Target, GTP cyclohydrolase from Oxalobacteraceae (possibly one domain of it): MFIISFTYTKSASEIDPLLTAHRQYLQEHFASGSFVMSGRKVPRNGGIILVDAMERADVEAIMQEDPYFIGDVATYEITEFVPSMTAEILSSFQPVKQN
Starting binder, an antibody Fv with heavy chain (H:) and light chain (L:): VH: QVQLVETGGGLVQPGGSLRLSCEASEINKRIQTETWVRQAPGKGLEWVSLIQSFGSKYLSDSLKGRFTVSRDNSKNTMNLEMNSLRAGDTAVYYCARDLYLGFDTTSVWGQGTTVTVSS VL: AIQLTQSPSSLSASVGDRVTITCQATHDNFPERNWYQQKPGKAPKLLIYDIDALATGVPSRFSGSGFGTTFTFTISSLQPEDIATYFCHQDDDDSEIFGPGTKVEIK

Co-folded model of the target and the binder:
Amino acid sequence: MFIISFTYTKSASEIDPLLTAHRQYLQEHFASGSFVMSGRKVPRNGGIILVDAMERADVEAIMQEDPYFIGDVATYEITEFVPSMTAEILSSFQPVKQN
Amino acid sequence: QVQLVETGGGLVQPGGSLRLSCEASEINKRIQTETWVRQAPGKGLEWVSLIQSFGSKYLSDSLKGRFTVSRDNSKNTMNLEMNSLRAGDTAVYYCARDLYLGFDTTSVWGQGTTVTVSS
Amino acid sequence: AIQLTQSPSSLSASVGDRVTITCQATHDNFPERNWYQQKPGKAPKLLIYDIDALATGVPSRFSGSGFGTTFTFTISSLQPEDIATYFCHQDDDDSEIFGPGTKVEIK
Repeated sequence: MFIISFTYTKSASEIDPLLTAHRQYLQEHFASGSFVMSGRKVPRNGGIILVDAMERADVEAIMQEDPYFIGDVATYEITEFVPSMTAEILSSFQPVKQN
Repeated sequence: QVQLVETGGGLVQPGGSLRLSCEASEINKRIQTETWVRQAPGKGLEWVSLIQSFGSKYLSDSLKGRFTVSRDNSKNTMNLEMNSLRAGDTAVYYCARDLYLGFDTTSVWGQGTTVTVSS
Repeated sequence: AIQLTQSPSSLSASVGDRVTITCQATHDNFPERNWYQQKPGKAPKLLIYDIDALATGVPSRFSGSGFGTTFTFTISSLQPEDIATYFCHQDDDDSEIFGPGTKVEIK
């Protein structure tokens, strides 16, 4: 699984006009099942997206569709991790045991 | 749908204490925030406190030290402990839940409970 | 300390009129910006969240816009059931704040 972390590099006056397009981008990838969760950082200087994908290259392609990326209003980092432990509500993301 | 009911309001003397509870009709895993908001007679809305989905608690700066907020997951309730009450705390107290974004985004509010601080 | 102002504080308009309310913030740290409706004796109701998104079940005559420290709320065609007080609202990381409210009445 992957975490996309983006950090704003522009003012709210430059970011806010892109908000509607960014929200639509998130909705598209939530509907496809690629995005599992998203949220704003604390403090509010960017956002986090949890991505269910097999390949880093696919995540990079999805990230580059973001209107915030296209508009050059944020910097992006991608972290890959392997879910080894989860809370019960997230058990579908647990590693499959070998029989 | 989730329904919220505030309880614990009443008449209290200055310097007194009250405990308000916000009871939800369902256990809901889609809660983004839980919030207390108050409204004095004829006045606007004033934020009191919130609890974030993962348990961080925040209170209005003017109420820190007198009020505390907590959640009792066994009863599916949010509680507001009010101490050293003053006449200025007289208000209707609402609880609210902000639900997760996704396919359905809304905020659910209770009916309010009235707190009157008077000698 | 973050503060919200609203203009106008009250207005009176005819059925079918376009109504616009403006909210001004003193600080811009990328907060969530929302609009609430409160009818007399009732709890507040969320109409607009995150500047311009309609909450579930809210009629399309309600809309929001804005960027930076200024955001606006519009009723495209005022209806009798829209008599209420409207509050702008800001949700920060660790706090919330409401504007003073705008009372909307029918002429």

The site combines a helical stretch of the target (Ala12, Ser13, Ile15, Asp16, Pro17, Leu19, Thr20, Arg23, Gln27, Phe30) with strand residues Tyr8 and Arg40 and loop residues Lys10, Ser11, Lys41, Val42, Pro43 and Arg44. It offers a greasy patch around Tyr8, Ala12 and Ile15, a cluster of arginines, and an acidic spot at Asp16. Antibody residues are numbered straight along each chain, not by an antibody scheme. Every structure and every verdict here is computed; nobody has measured how tightly these designs bind.

## L:E32D/L:A53D

Problem: In the starting design, which is the first baseline, L:Glu32 (CDR-L1) lightly touches the target's Arg40 and Arg44, and L:Ala53 (CDR-L2) rests against the target's Arg23. Both become Asp. I need a binder at least as good as the baseline. Does this variant clear that bar?

Solution: No, it is predicted to fall short, and the baseline stays. The model gives no reliable pose for either new residue, so the contacts don't explain the result. Nor can the blame be divided between the two mutations.

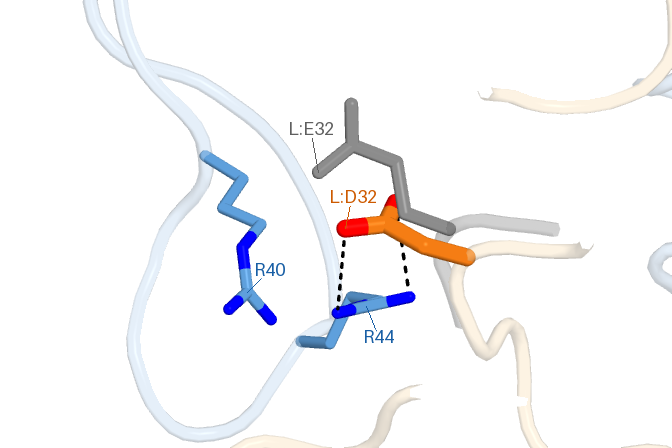
Close-up of L:E32D, with the old side chain gray, the new one orange and the target's Arg40 and Arg44 blue. Dashes in these pictures mark polar contacts in a single prediction; the text follows the consensus of the predictions, so the two can differ.

## L:F30E/L:E32Q

Problem: L:Phe30 (CDR-L1) sits against the target's Tyr8, Ser11, Ala12 and Ile15, while L:Glu32 grazes Arg40 and Arg44. Tell me whether L:F30E/L:E32Q affects how the binder binds the target.

Solution: It seems to: predicted binding weakens, and the baseline is unchanged. Neither new side chain has a trustworthy placement. A likely reason is that a charged Glu suits the greasy patch poorly, though the pair doesn't separate that from the loss of charge at L:32.

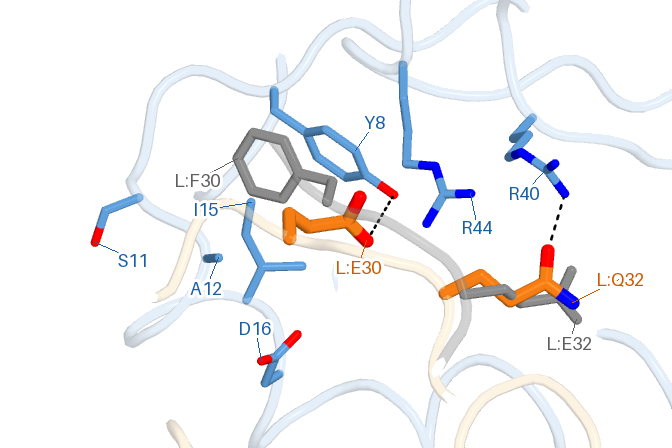
Close-up of L:F30E/L:E32Q with the target's Tyr8, Ser11, Ala12, Ile15, Asp16, Arg40 and Arg44.

## L:F30W

Problem: L:Phe30, packed on Tyr8, Ser11, Ala12 and Ile15 of the target, becomes the larger aromatic Trp. Would this variant hurt the binder's grip on the target?

Solution: Yes, the prediction is weaker binding, so Phe stays. L:Trp30 has no dependable pose. Since it is still aromatic, its extra bulk is the likelier problem.

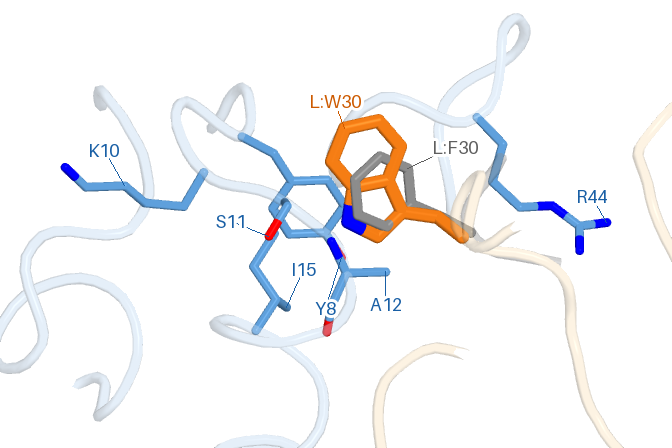
Close-up of L:F30W with the target's Tyr8, Lys10, Ser11, Ala12, Ile15 and Arg44.

## L:D50E/L:D93K

Problem: L:Asp50 (CDR-L2) forms salt bridges with the target's Arg23 and Arg40, and its backbone hydrogen-bonds to Arg23. L:Asp93 (CDR-L3) pairs with Arg44 and packs on Val42 and Arg44. Is L:D50E/L:D93K at least as good as the baseline?

Solution: Yes, it is predicted to match it, but with no gain the baseline stays. L:Glu50 keeps both links to Arg23 and loses Arg40; L:Lys93 keeps only Val42. The negative charge preserved at L:50 may help offset what is lost at L:93.

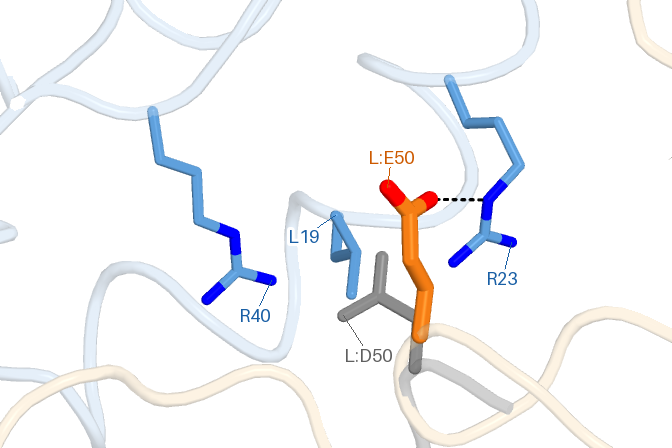
Close-up of L:D50E with the target's Leu19, Arg23 and Arg40.

## L:E32R/L:D50V

Problem: L:Glu32 brushes the target's Arg40 and Arg44, and L:Asp50 holds Arg23 and Arg40 through its charge. Does replacing them with Arg and Val affect how the binder binds the target?

Solution: It seems to: modelled binding weakens, and the baseline stands. Neither new residue is placed with confidence. Both mutations remove negative charge facing target arginines, which probably matters, but the pair doesn't show which one costs more.

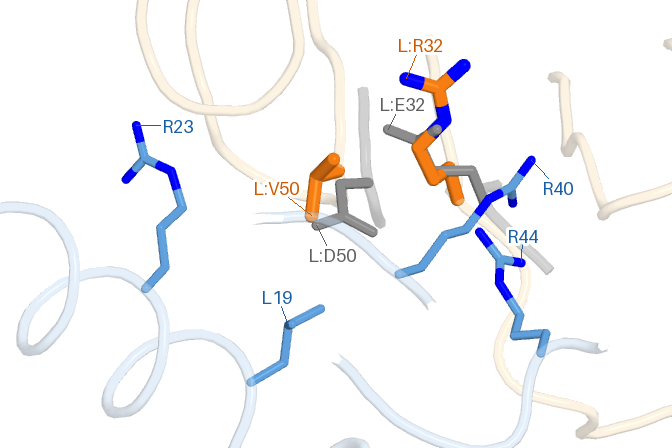
Close-up of L:E32R/L:D50V with the target's Leu19, Arg23, Arg40 and Arg44.

## H:Q52R/L:R33K

Problem: H:Gln52 (CDR-H2) and L:Arg33 (CDR-L1) have no lasting contact with the target. They become Arg and Lys. Would this variant hurt the binder's grip on the target?

Solution: No, it is predicted to improve it, and both mutations are carried into the new baseline. L:Lys33 now forms a salt bridge with the target's Asp16, H:Arg52 just reaches Val42, and the unchanged L:Glu32 pairs with Arg44. The added charge pairs plausibly help, though neither mutation can claim the gain alone.

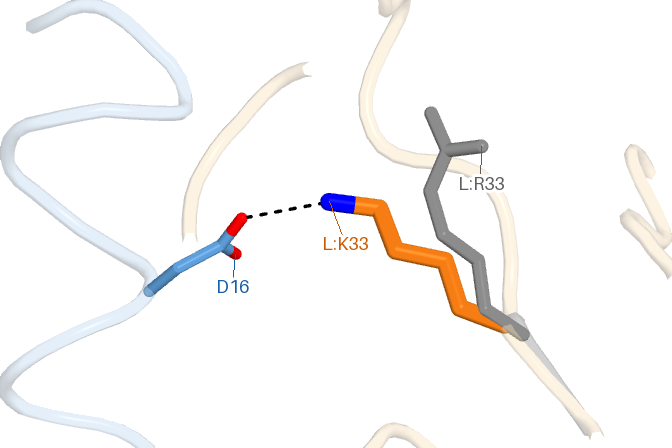
Close-up of L:R33K with the target's Asp16.

## L:I51Y

Problem: L:Ile51 (CDR-L2) packs on the target's Asp16 and Leu19. Does swapping it for Tyr give a binder at least as good as the baseline?

Solution: No, it is expected to fall short, so Ile stays. L:Tyr51 gains a hydrogen bond to Asp16 but loses Leu19. Elsewhere, L:Asp50 loses its salt bridge with Arg23, H:Arg52 comes near the like-charged Arg44, and L:Phe30 packs on Arg44. The larger, more polar Tyr probably replaces Ile poorly beside Leu19.

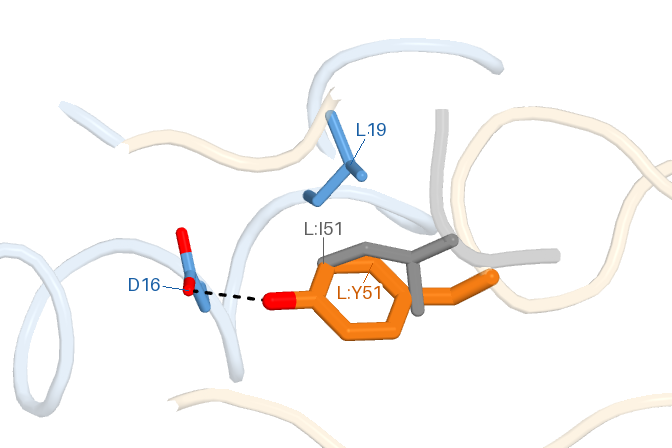
Close-up of L:I51Y with the target's Asp16 and Leu19.

## H:F103H

Problem: H:Phe103 (CDR-H3) packs on Gln27 and Phe30 of the target. Tell me whether H:F103H affects how the binder binds the target.

Solution: It seems to: predicted binding weakens, and the baseline keeps Phe. H:His103 has no steady contact with the target. His is smaller and more polar, so it is likely a weaker partner for the target's Phe30.

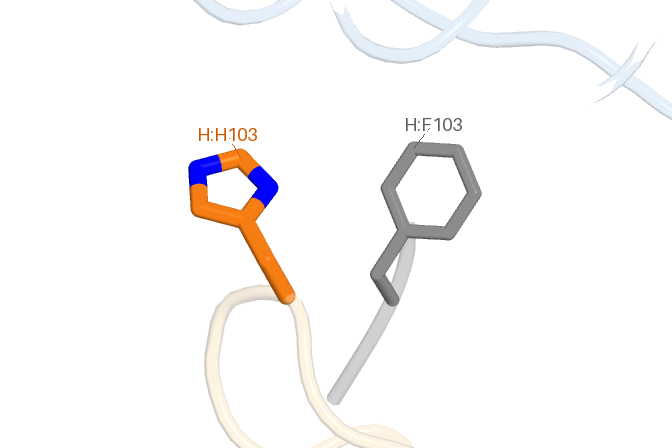
Close-up of H:F103H, with the old binder laid onto the new pose and no target residue close enough to be drawn.

## L:F30D

Problem: L:Phe30 still covers the target's Tyr8, Ser11, Ala12 and Ile15. Would replacing it with Asp hurt the binder's grip on the target?

Solution: Yes, and by a wide margin: the variant is predicted to be far worse, and the baseline is kept. L:Asp30 has no reliable pose. A small charged side chain probably can't replace an aromatic ring against this greasy patch.

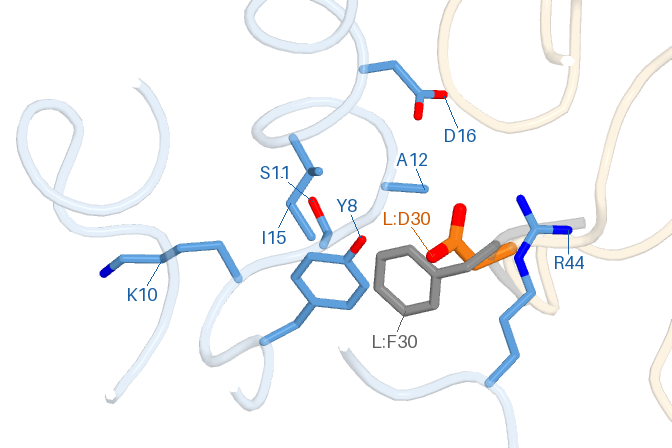
Close-up of L:F30D with the target's Tyr8, Lys10, Ser11, Ala12, Ile15, Asp16 and Arg44.

## L:D28E

Problem: L:Asp28 (CDR-L1) packs on the target's Ala12 and lies near Asp16, which carries the same charge. Glu keeps that charge on a longer side chain. Is the variant at least as good as the baseline?

Solution: Yes, it is predicted to surpass it, and L:Glu28 joins the baseline. It packs on and hydrogen-bonds to Ser13, and L:Asp93 now packs on Val42. In exchange, L:Glu32 loses its salt bridge with Arg44 and L:Asp50 loses the one with Arg23. The longer side chain's reach to Ser13 probably helps.

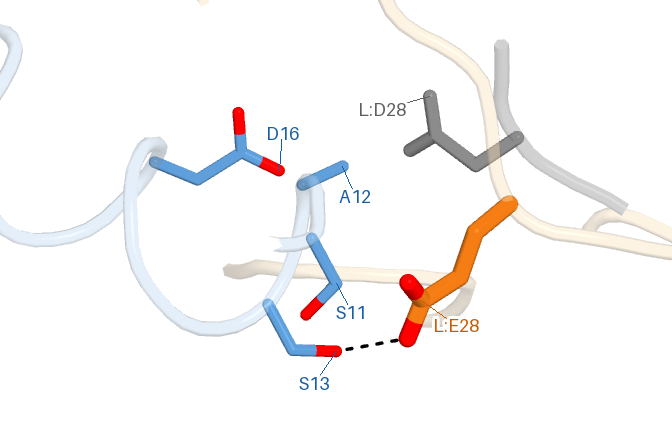
Close-up of L:D28E with the target's Ser11, Ala12, Ser13 and Asp16.

## L:F30L/L:K33Y

Problem: In the current baseline, L:Phe30 packs on the target's Tyr8, Ser11, Ala12, Ile15 and Arg44, and L:Lys33 forms a salt bridge with Asp16. Does L:F30L/L:K33Y affect how the binder binds the target?

Solution: It seems to: binding is predicted to weaken, and the baseline holds. L:Leu30 keeps Tyr8, Ala12 and Ile15 but loses Ser11 and Arg44, while L:Tyr33 makes no steady contact. Losing the aromatic ring and the positive charge may both contribute; the pair can't weigh them.

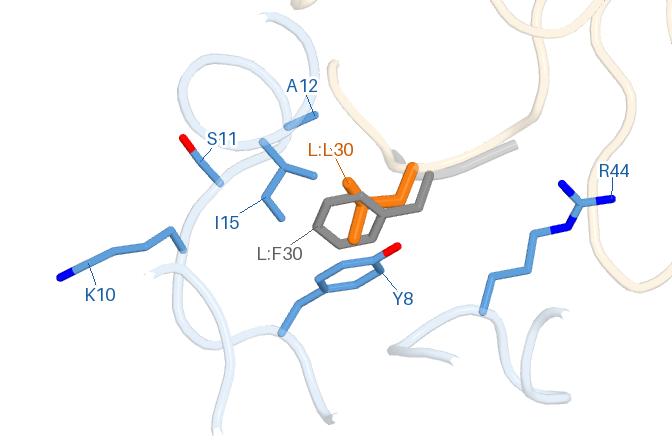
Close-up of L:F30L with the target's Tyr8, Lys10, Ser11, Ala12, Ile15 and Arg44.

## L:Y49E

Problem: L:Tyr49, a framework residue, only skims the target's Arg23. Would L:Y49E hurt the binder's grip on the target?

Solution: No, predicted binding holds steady; without a gain, the baseline keeps Tyr. L:Glu49 makes no steady contact. There was little contact to lose, which probably explains the small effect.

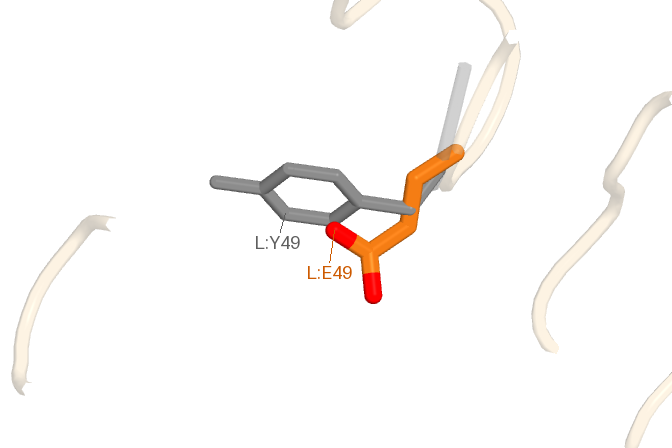
Close-up of L:Y49E, with no target residue close enough to be drawn.

## L:D50L/L:D93E

Problem: L:Asp50 has a salt bridge with the target's Arg40 and a backbone hydrogen bond to Arg23. L:Asp93 packs on Val42, Pro43 and Arg44, and holds Arg44 by a salt bridge and a hydrogen bond to its backbone. Is L:D50L/L:D93E at least as good as the baseline?

Solution: No, it is predicted to fall short, and the baseline remains. L:Leu50 keeps only the backbone hydrogen bond, and L:Glu93 keeps Val42 and Pro43 but loses Arg44. L:Glu32 now packs on Arg40. The lost pairing with arginines is a likely cause, shared between the two positions.

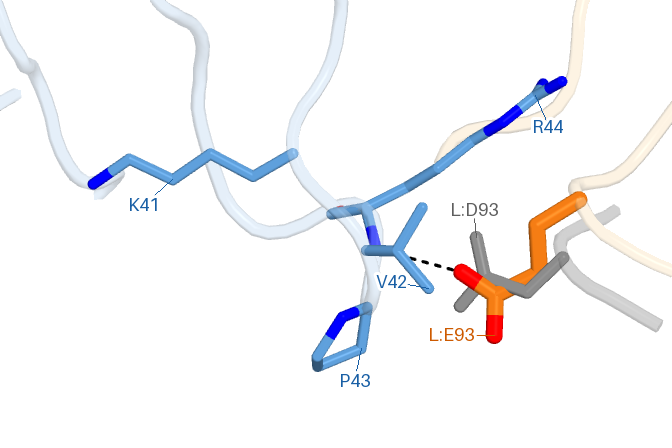
Close-up of L:D93E with the target's Lys41, Val42, Pro43 and Arg44.

## L:P31A

Problem: L:Pro31 (CDR-L1) makes only a faint contact with the target's Arg44. Tell me whether L:P31A affects how the binder binds the target.

Solution: It seems to: predicted binding improves by a large step, and L:Ala31 enters the baseline. Its own contact is as faint as before. Nearby, L:Glu28 gains hydrogen bonds to the backbone of Ala12 and Ser13, while L:Lys33 loses Asp16 and L:Asp50 loses Arg40. These mixed changes don't fully explain so large a gain.

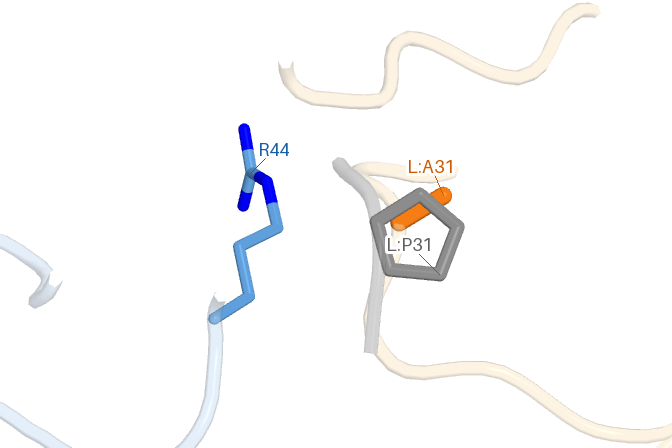
Close-up of L:P31A with the target's Arg44.

## L:D50V

Problem: In the new baseline, L:Asp50 packs on the target's Leu19 and its backbone hydrogen-bonds to Arg23. Would L:D50V, now tested alone, hurt the binder's grip on the target?

Solution: Yes, the prediction is weaker binding, and Asp stays. L:Val50 keeps the backbone hydrogen bond but loses Leu19, and L:Asp91 loses its backbone hydrogen bond to Arg44. Removing a negative charge near the arginines may contribute, although L:Asp50 has no salt bridge in this baseline pose.

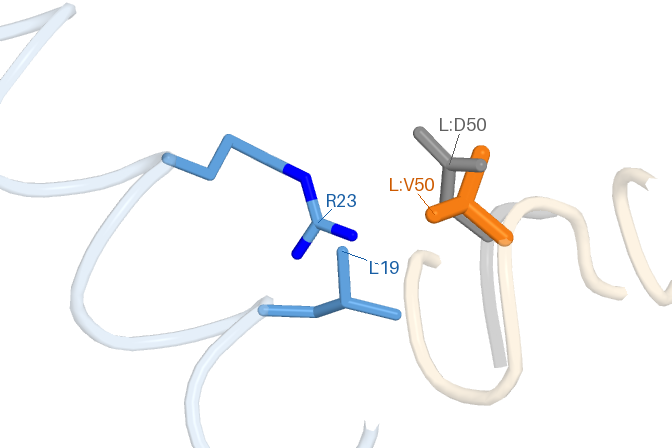
Close-up of L:D50V with the target's Leu19 and Arg23.

## L:F30H/L:D93H

Problem: L:Phe30 packs on the target's Tyr8, Ser11, Ala12, Ile15 and Arg44. L:Asp93 forms salt bridges with Arg40 and Arg44 and packs on Val42 and Arg44. Is the variant with His at both positions at least as good as the baseline?

Solution: Yes, it is predicted to match it, but the baseline stays. L:His30 keeps Tyr8, Ala12 and Arg44, and L:His93 keeps Val42 and Arg44. L:Asp50 now pairs with Arg40 and L:Asp91 with Arg44, which may make up for the charge lost at L:93.

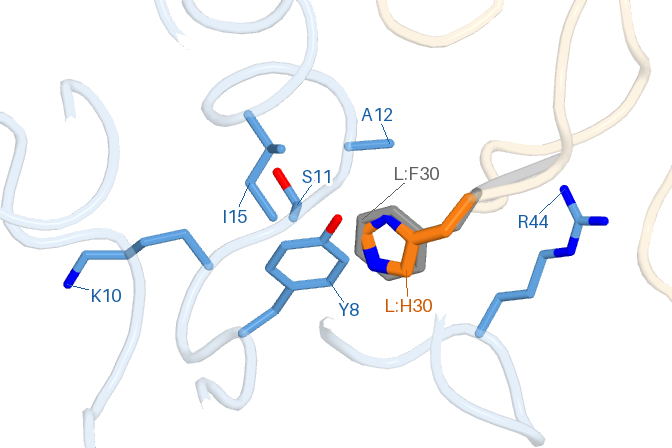
Close-up of L:F30H with the target's Tyr8, Lys10, Ser11, Ala12, Ile15 and Arg44.

## The overall best

The best design is the last baseline, which carries H:Q52R/L:D28E/L:P31A/L:R33K and is predicted to be far better than the starting binder.

Final binder: VH: QVQLVETGGGLVQPGGSLRLSCEASEINKRIQTETWVRQAPGKGLEWVSLIRSFGSKYLSDSLKGRFTVSRDNSKNTMNLEMNSLRAGDTAVYYCARDLYLGFDTTSVWGQGTTVTVSS VL: AIQLTQSPSSLSASVGDRVTITCQATHENFAEKNWYQQKPGKAPKLLIYDIDALATGVPSRFSGSGFGTTFTFTISSLQPEDIATYFCHQDDDDSEIFGPGTKVEIK

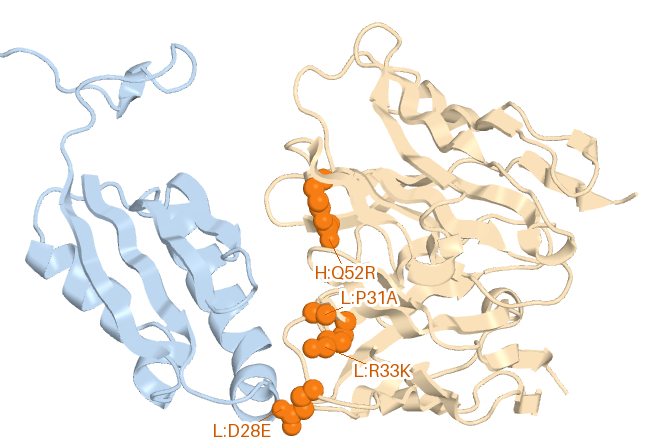
The whole final complex, with the target pale blue, the binder pale orange, and the side chains that differ from the start shown as orange spheres.

## What this target wants from a binder

The predictions favor a light chain that does most of the work. At L:30, they favor Phe over the greasy patch of Tyr8, Ala12 and Ile15. Trp and Asp do worse alone, Glu and Leu do worse in pairs, and His holds level only alongside a second mutation. L:28 favors Glu, which reaches Ser13 and the nearby backbone. L:51 favors a compact greasy residue such as Ile against Leu19, and H:103 favors Phe against the target's Phe30.

Facing the arginines, L:50 should stay acidic: Val does worse alone, while Glu holds level in a pair. L:93 looks more forgiving, since Lys and His each appear in variants that hold level, but it was never tested alone. L:Asp52, which was never varied, binds Thr20 and Arg23 in the final model.

Small changes away from the main contacts can also count. Ala at L:31 is strongly favored for reasons the contacts leave partly open, and H:Arg52 with L:Lys33 is favored only as a pair. What to avoid is charge against the greasy patch, and greasy replacements for the acid at L:50.